# Substitutions at an antibody interface with an MbcA/ParS/Xre antitoxin

The target was an MbcA/ParS/Xre antitoxin family protein from Pseudomonadaceae, or possibly one domain of it, and the binder was an antibody Fv.

Target sequence: MPESGVAEHLEQVEALAIEVFGSRATALAWLASPNFALDGRTPHSLCTTILGALQVRRLLRSIEYGGVL

Starting design: VH: QVQLVQSGAEVKKPGSSVKVSCKASGGTSDNYHVGWVRQAPGQGLEWVGSVFPDLDEQNYARKFQGRVTITADKSSNIAYMELTSLRFEDTAVYYCARNNIKRRRRGRRRIRSVTVVWGQGTTVTVSS VL: QSALTQPPSASGSPGQSVTISCTGTYNDFMARGRVSWYQQHAGKVPKLMIFETSKRPSGVPDRFSGSKSGNTASLTVSGLQAEDEADYYCSSLNIQEFTHVFGGGTKLTVL

Computed backbone of the complex, before any changes:
């Protein structure tokens, strides 16, 4: 069962991902894909806890600022 | 405007180490990210790694894993790349680079504008 | 070998269009990556021409355009001019590993 408040954090993660990638389709695909920076877990699987969702938001900021180099 | 100034050229022996510095100046306080790219003589660009100190993150190309350490001191605006166990094929010009990301709102959407600033390059020559 | 393959050279006459390809050599790498293109004149630092596959930084002419389909990204330079003669590099960010890779480069000659 999801923690209380997780749905709000997941919505924030999804909104940020859409902003960072520029499309909903690309954002959702990224959220569902295994990620090496997450030890092979999917970003979506981390969003079942508040702490995991915060980790995914930090990852999205890293992509935003390091995206071309 | 942001400028990146790198340390001077280095001549090193095989098996030694080099540490290249990259100092940012001119209004660079937010989201300090630095990437490192090298270019051997007559060759193409090769990504070495990057650092994002606000997130305590460093990322390295697989071929450099274990030999490279990239760090940054946000308070001084200096980033460093240290490469160890130098080989002849490490002879290259090493560049630091920084992404400047600006966002503006247009209605509900945010639009990103990206610029890239490069350092002047640091020549590292590995010679016996 | 690079994870991204570019033709080593390309050429065109002034006013023509040239397309430079950039193809991923590993499964999933290009499909998950964000592609950038860099121009480098001899003896100069590289210049970002395209980011996020198809977007142009401020100051880059609209005759430079980028696209991606499957495992291949393309840079198209239309209305070729003498100053377009340079080396061109694609790069991709692997958004699962947070690593970048450059293609081997393409020398564009304007005839």
């Amino acid at each position: 069962m999801p923690e209380s408040g997780v749905a709000e954090h997941l919505e924030q993660v999804e909104a940020l991902a859409i902003e960072v990638f520029g499309s909903r389709a690309t954002a959702l695909a990224w959220l569902a894909s295994p990620n090496f920076a997450l030890d092979g877990r999917t970003p979506h699987s981390l969003c079942t806890t508040i702490l995991g969702a915060l980790q995914v938001r930090r990852l999205l900021r890293s992509i935003e600022y390091g995206g071309v180099l | 405007q942001v400028q990146l100034v790198q340390s001077g050229a280095e001549v090193k022996k095989p098996g030694s180490s080099v540490k290249v510095s990259c100092k940012a100046s001119g209004g660079t306080s937010d989201n300090y990210h630095v990437g490192w790219v090298r270019q051997a003589p007559g060759q193409g660009l090769e990504w070495v790694g990057s650092v994002f100190p606000d997130l305590d993150e460093q990322n390295y190309a697989r071929k450099f894993q274990g030999r490279v350490t990239i760090t940054a001191d946000k308070s001084s605006n200096i980033a460093y790349m240290e490469l160890t166990s130098l080989r002849f094929e490490d002879t290259a010009v090493y560049y630091c680079a920084r992404n400047n990301i600006k966002r503006r709102r247009r209605g509900r959407r945010r639009i990103r504008s990206v610029t890239v600033v490069w350092g002047q390059g640091t020549t590292v020559t590995v010679s016996s | 070998q690079s994870a991204l393959t570019q033709p080593p050279s390309a050429s065109g006459s002034p006013g023509q269009s040239v397309t430079i390809s950039c193809t991923g050599t590993y499964n999933d790498f290009m499909a998950r990556g964000r592609v950038s293109w860099y121009q480098q004149h001899a003896g100069k630092v590289p210049k970002l021409m395209i980011f996020e596959t198809s977007k142009r930084p401020s100051g880059v002419p609209d005759r430079f355009s980028g696209s991606k389909s499957g495992n291949t990204a393309s840079l198209t330079v239309s209305g070729l001019q003498a100053e377009d003669e340079a080396d061109y590099y694609c790069s991709s960010l692997n958004i699962q590993e947070f690593t970048h890779v450059f293609g081997g480069g393409t020398k564009l000659t304007v005839l």

The site combined helical residues (E19 to F21, W30, and R58 to Y65) with the S33 to A37 loop and the C-terminal tail, G66 to L69. At the start, heavy-chain loops surrounded S62 and Y65, light-chain CDR-L3 reached F21, F36 and I63, and the tail lay between the variable domains.

All structures and outcomes here were computed, with no measurement of affinity behind them. Numbering is sequential along each chain, and residues without a chain label belong to the target. Each round began from the best design so far, the working design.

## Round 1

One would expect the variant with heavy-chain N99V and light-chain I95L to bind about as tightly as the starting design. Heavy-chain V99 gave up a hydrogen bond to the Y65 backbone and lay against V68 and L69. Light-chain L95 still met F21, adding I63 and backbone hydrogen bonds to W30 and N35. The new contacts brought no evident benefit, and neither substitution was kept.

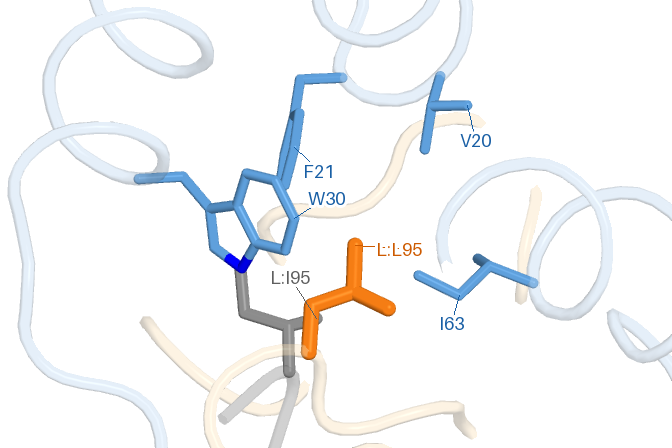
Light-chain I95L beside V20, F21, W30 and I63, with the old side chain gray, the new one orange and target residues blue. The close-ups each come from a single predicted structure, whose polar contacts are dashed; the discussion ignores those that don't recur across predictions.

## Round 2

Following light-chain E97R/F98M, predicted affinity increased over the working design. Light-chain R97 only grazed F36, where the glutamate had rested. Light-chain M98 retained S62 and I63 but exchanged L59 for G66, while light-chain I95 gained I63. Flexible methionine may have fitted the helix end better than a rigid ring, although this round could not separate the substitutions. Both were carried forward.

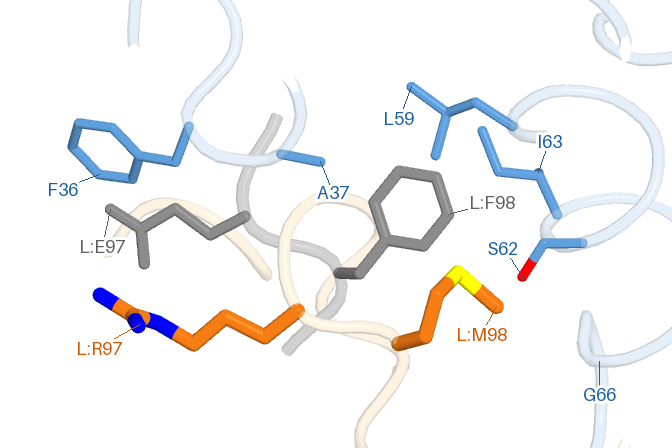
Light-chain E97R/F98M with target F36, A37, L59, S62, I63 and G66.

## Round 3

For heavy-chain E57M, the affinity prediction went up against the working design. The glutamate had hydrogen-bonded to S62, whereas methionine lay against both R58 and S62. Despite the nearby arginines, this helix face apparently preferred a nonpolar partner, perhaps because arginine's aliphatic stem offers a packing surface and glutamate is costly to desolvate. The substitution was kept.

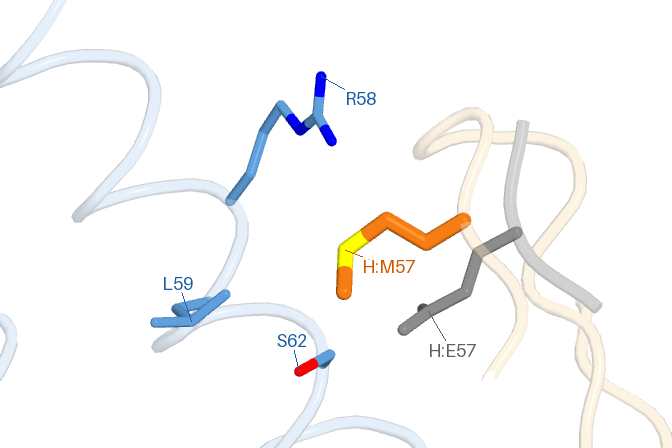
Heavy-chain E57M with target R58, L59 and S62.

## Round 4

Heavy-chain N31D with light-chain Q96K rendered the modelled binder less sticky than the working design. Heavy-chain N31 had rested on Y65 and hydrogen-bonded to it, but aspartate hardly engaged it, and heavy-chain R103 lost its salt bridge to E64. Light-chain K96 preserved the main-chain hydrogen bond with F36, so the heavy-chain change seemed the likelier cause. Both were dropped.

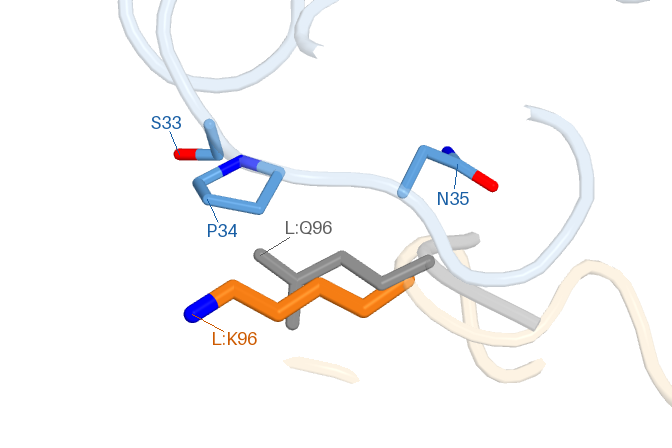
Light-chain Q96K with target S33, P34 and N35.

## Round 5

With heavy-chain V114I and light-chain R97P, one would expect far weaker binding than from the working design. The new side chains still met V68 and F36, respectively, but light-chain I95 lost its backbone hydrogen bonds to W30 and N35. Proline restricts the main chain and may have distorted that stretch of CDR-L3. The pair was discarded.

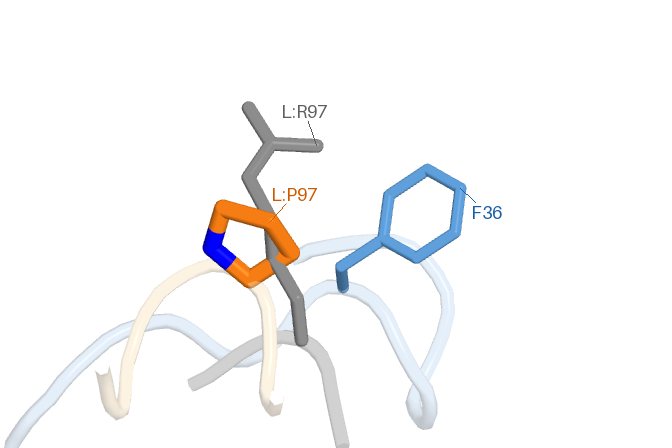
Light-chain R97P with target F36.

## Round 6

After heavy-chain H33Y/M57L, predicted affinity stayed near that of the working design. Heavy-chain Y33 turned a glancing contact into packing against Y65 and G66, with a hydrogen bond to the Y65 backbone. Heavy-chain L57 met L59 in place of R58 and S62. A gain may have offset a loss, or both changes may have been neutral. Neither was kept.

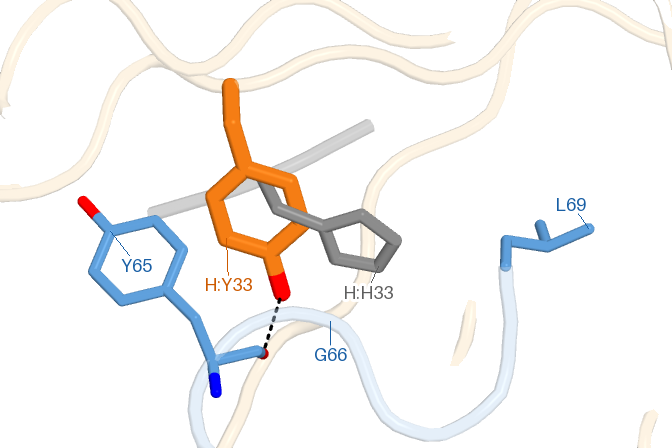
Heavy-chain H33Y with target Y65, G66 and L69.

## Round 7

For heavy-chain D56E with light-chain F51V, the affinity prediction was essentially flat. Heavy-chain D56 had only brushed R58, and glutamate found no lasting partner. Light-chain V51 engaged V68 more fully than phenylalanine had, without apparent reward. The working design stood.

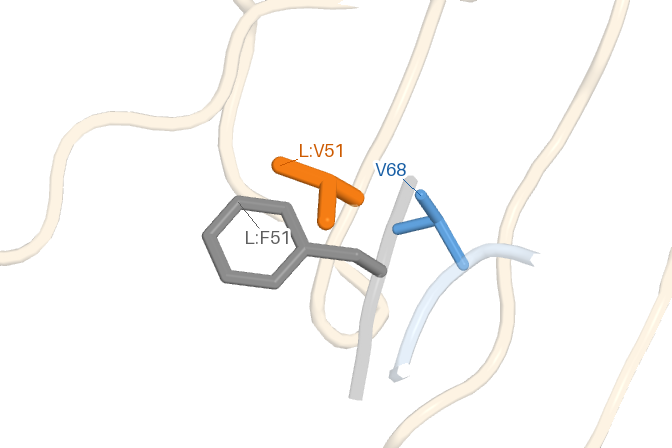
Light-chain F51V with target V68.

## Round 8

Heavy-chain N31R/N99Q loosened the predicted grip relative to the working design. Heavy-chain R31 stayed against Y65 without asparagine's hydrogen bond. Heavy-chain Q99 bonded to the backbone of V68 and L69 instead of Y65, while light-chain H100 lost its hold on G66 and G67. The longer glutamine may have displaced the tail even as it made new contacts. Both were dropped.

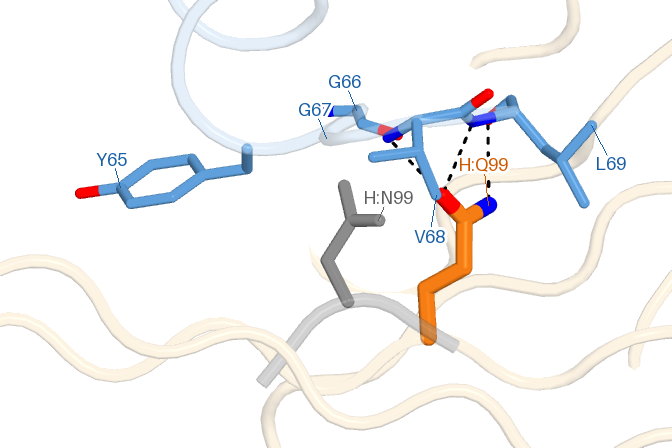
Heavy-chain N99Q with target Y65 through L69.

## Round 9

One would expect heavy-chain I101V to leave binding about as tight as in the working design. Shortening the side chain by a methyl group removed its contact with Y65, suggesting that this particular contact contributed little. The isoleucine was retained.

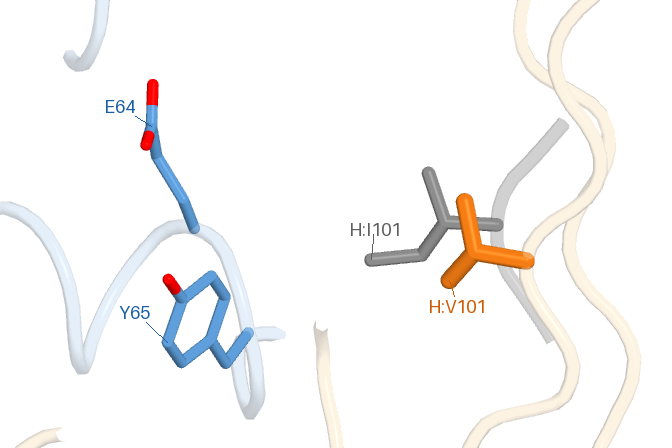
Heavy-chain I101V with target E64 and Y65.

## Round 10

Following heavy-chain R112S and light-chain R97P, predicted affinity fell far below that of the working design. Serine lost arginine's hydrogen bond to the E64 backbone, and proline made no sustained contact with F36. A second large drop with this proline strengthened the suspicion against it, though it was never tested alone. Neither substitution survived.

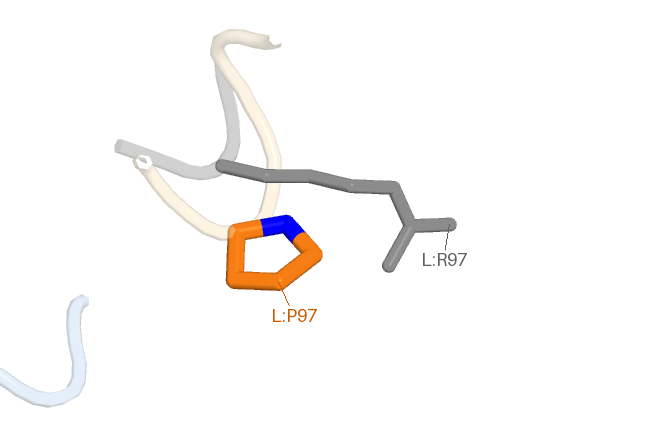
Light-chain R97P, with the old binder laid onto the new pose and no target residue near enough to draw.

## Round 11

For heavy-chain N31Y/L55R, the affinity prediction was sharply down from the working design. Heavy-chain L55 had nestled against R61, S62 and Y65. Arginine traded that packing for a backbone hydrogen bond to R58 and put positive charge beside R61, which was probably repulsive. Heavy-chain Y31 still touched Y65 but no longer hydrogen-bonded to it. The pair was rejected.

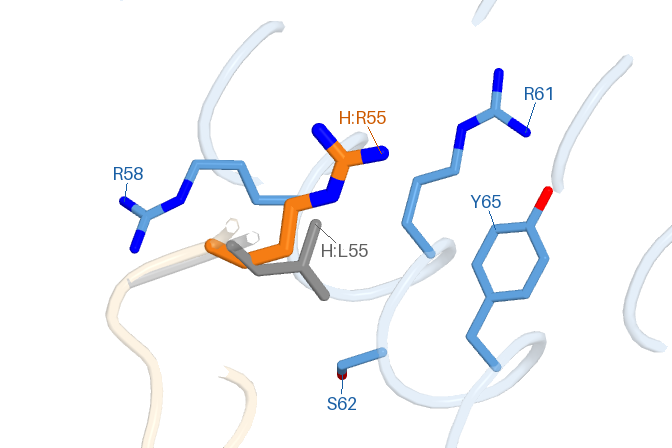
Heavy-chain L55R with target R58, R61, S62 and Y65.

## Round 12

Heavy-chain D54T with light-chain R97E left the modelled binder about as sticky as the working design. Heavy-chain position 54 had no stable target contact before or after, and light-chain E97 lay against F36 as arginine had. Charge there apparently mattered little, hinting that light-chain F98M was the useful part of round 2. The working design was unchanged.

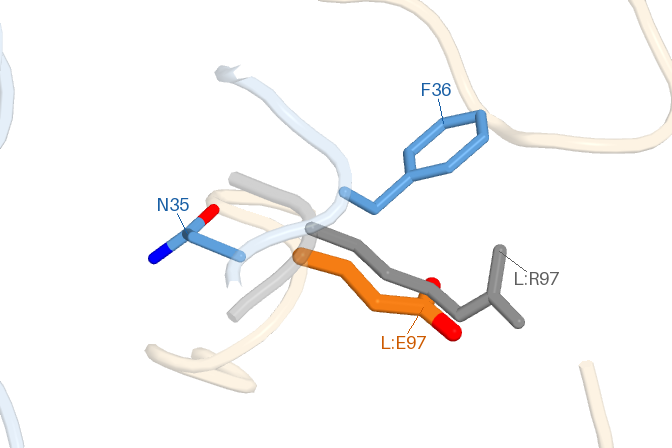
Light-chain R97E with target N35 and F36.

## Round 13

With light-chain L93D, one would expect binding comparable to that of the working design. Leucine's contact with I63 disappeared, and aspartate merely skimmed G67. Light-chain R34 gained a hydrogen bond to the I63 backbone, but other packing on the tail was lost, so the contacts did not readily explain this tolerance. The leucine stayed.

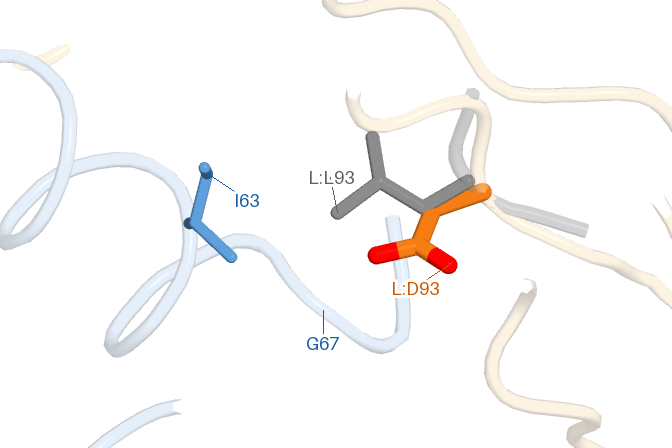
Light-chain L93D with target I63 and G67.

## Round 14

After heavy-chain N31Y/F52Y, predicted affinity decreased relative to the working design. Heavy-chain Y31 again lacked the hydrogen bond to Y65, and heavy-chain Y52 kept S62 and Y65 but lost G66. Heavy-chain N99 switched its hydrogen bond from the backbone of Y65 to that of L69, suggesting that the added bulk had shifted the tail. Both were dropped.

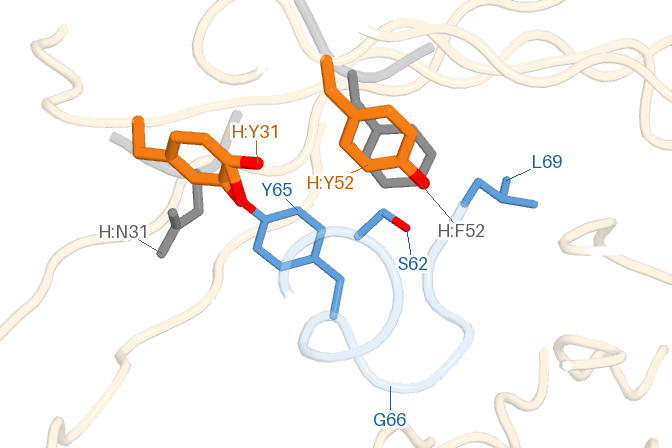
Heavy-chain N31Y/F52Y with target S62, Y65, G66 and L69.

## Round 15

For heavy-chain S50V/L55D, the affinity prediction came in far below the working design. Valine lacked the hydroxyl with which heavy-chain S50 could bond to the L69 backbone. Heavy-chain D55 touched R58 but abandoned R61, S62 and Y65. With either charge now faring badly there, lost hydrophobic packing seemed a better common explanation than repulsion. Neither substitution was kept.

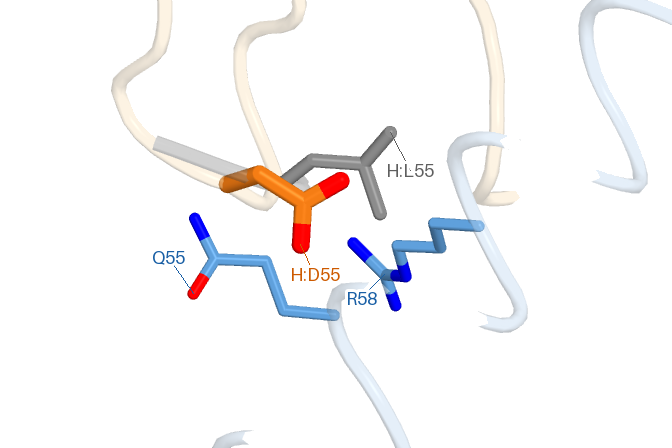
Heavy-chain L55D with target Q55 and R58, the old binder laid onto the new pose.

## Round 16

Light-chain H100W made little difference to the predicted grip. Tryptophan covered G67, V68 and L69 as histidine had, but lost the hydrogen bond to the G66 backbone. Heavy-chain N99 picked up a bond to G66, possibly compensating. The working design kept its histidine.

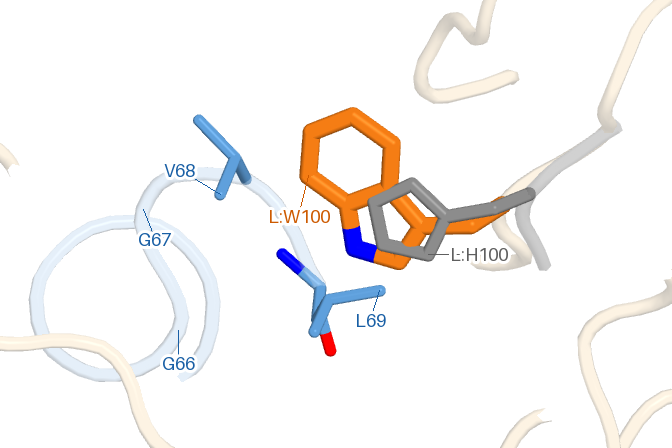
Light-chain H100W with target G66 through L69.

## Round 17

One would expect the variant with heavy-chain N99A and light-chain R32I to bind more tightly than the working design. Heavy-chain A99 surrendered the hydrogen bond to the Y65 backbone and only brushed V68, while heavy-chain W47 and light-chain Y38 gained packing against L69. Light-chain I32 replaced a hydrogen bond to S33 with nonpolar contact to F21. Room for the tail, cover for F21, or both could explain the gain. The pair was adopted.

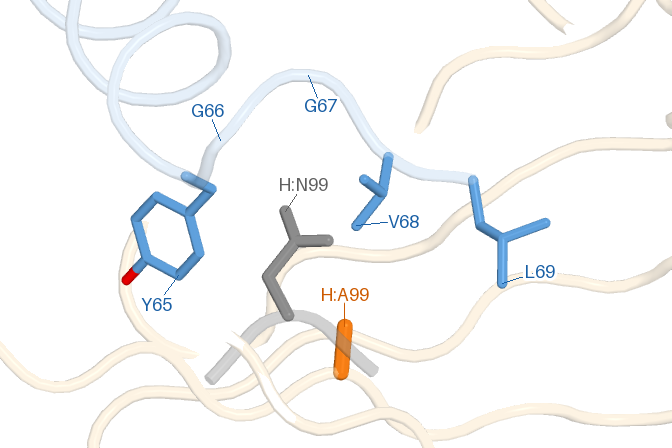
Heavy-chain N99A with target Y65 through L69.

## The final design and what the target wanted

The best design carried heavy-chain E57M/N99A and light-chain R32I/E97R/F98M. It was predicted to bind far better than the start, with moderate confidence in the modelled interface.

Final design: VH: QVQLVQSGAEVKKPGSSVKVSCKASGGTSDNYHVGWVRQAPGQGLEWVGSVFPDLDMQNYARKFQGRVTITADKSSNIAYMELTSLRFEDTAVYYCARANIKRRRRGRRRIRSVTVVWGQGTTVTVSS VL: QSALTQPPSASGSPGQSVTISCTGTYNDFMAIGRVSWYQQHAGKVPKLMIFETSKRPSGVPDRFSGSKSGNTASLTVSGLQAEDEADYYCSSLNIQRMTHVFGGGTKLTVL

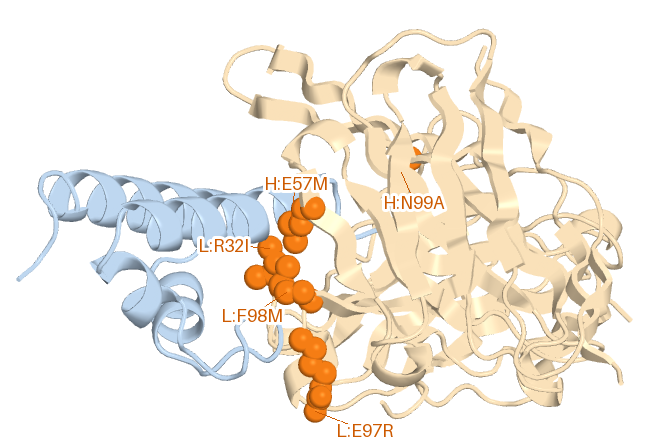
The whole final complex, with the target pale blue, the binder pale orange and side chains that differ from the start as orange spheres.

The predictions favored nonpolar cover along the R58 to Y65 helix, supplied by heavy-chain F52, L55 and M57 and light-chain M98. Heavy-chain E57M was the only gain isolated to a single substitution. Around F21, the favored design placed light-chain A31, I32 and I95, while the main chain of light-chain I95 and Q96 hydrogen-bonded to W30, N35 and F36.

For the tail, the predictions favored an aromatic enclosure of heavy-chain W47 and W118 and light-chain Y38 and H100, with heavy-chain H33 and S50 bonding to the target backbone. A small side chain appeared to suit heavy-chain position 99: alanine accompanied a gain, valine no change and glutamine a loss. At the polar edge, heavy-chain R110 paired with E19, and heavy-chain R103 and R112 bonded to the E64 backbone.

The predictions argued against charge at heavy-chain position 55, proline at light-chain position 97, and replacing heavy-chain N31 beside Y65, although each warning rested on paired substitutions. Overall, they favored well-fitted nonpolar side chains and an undistorted CDR-L3 backbone over simply adding contacts.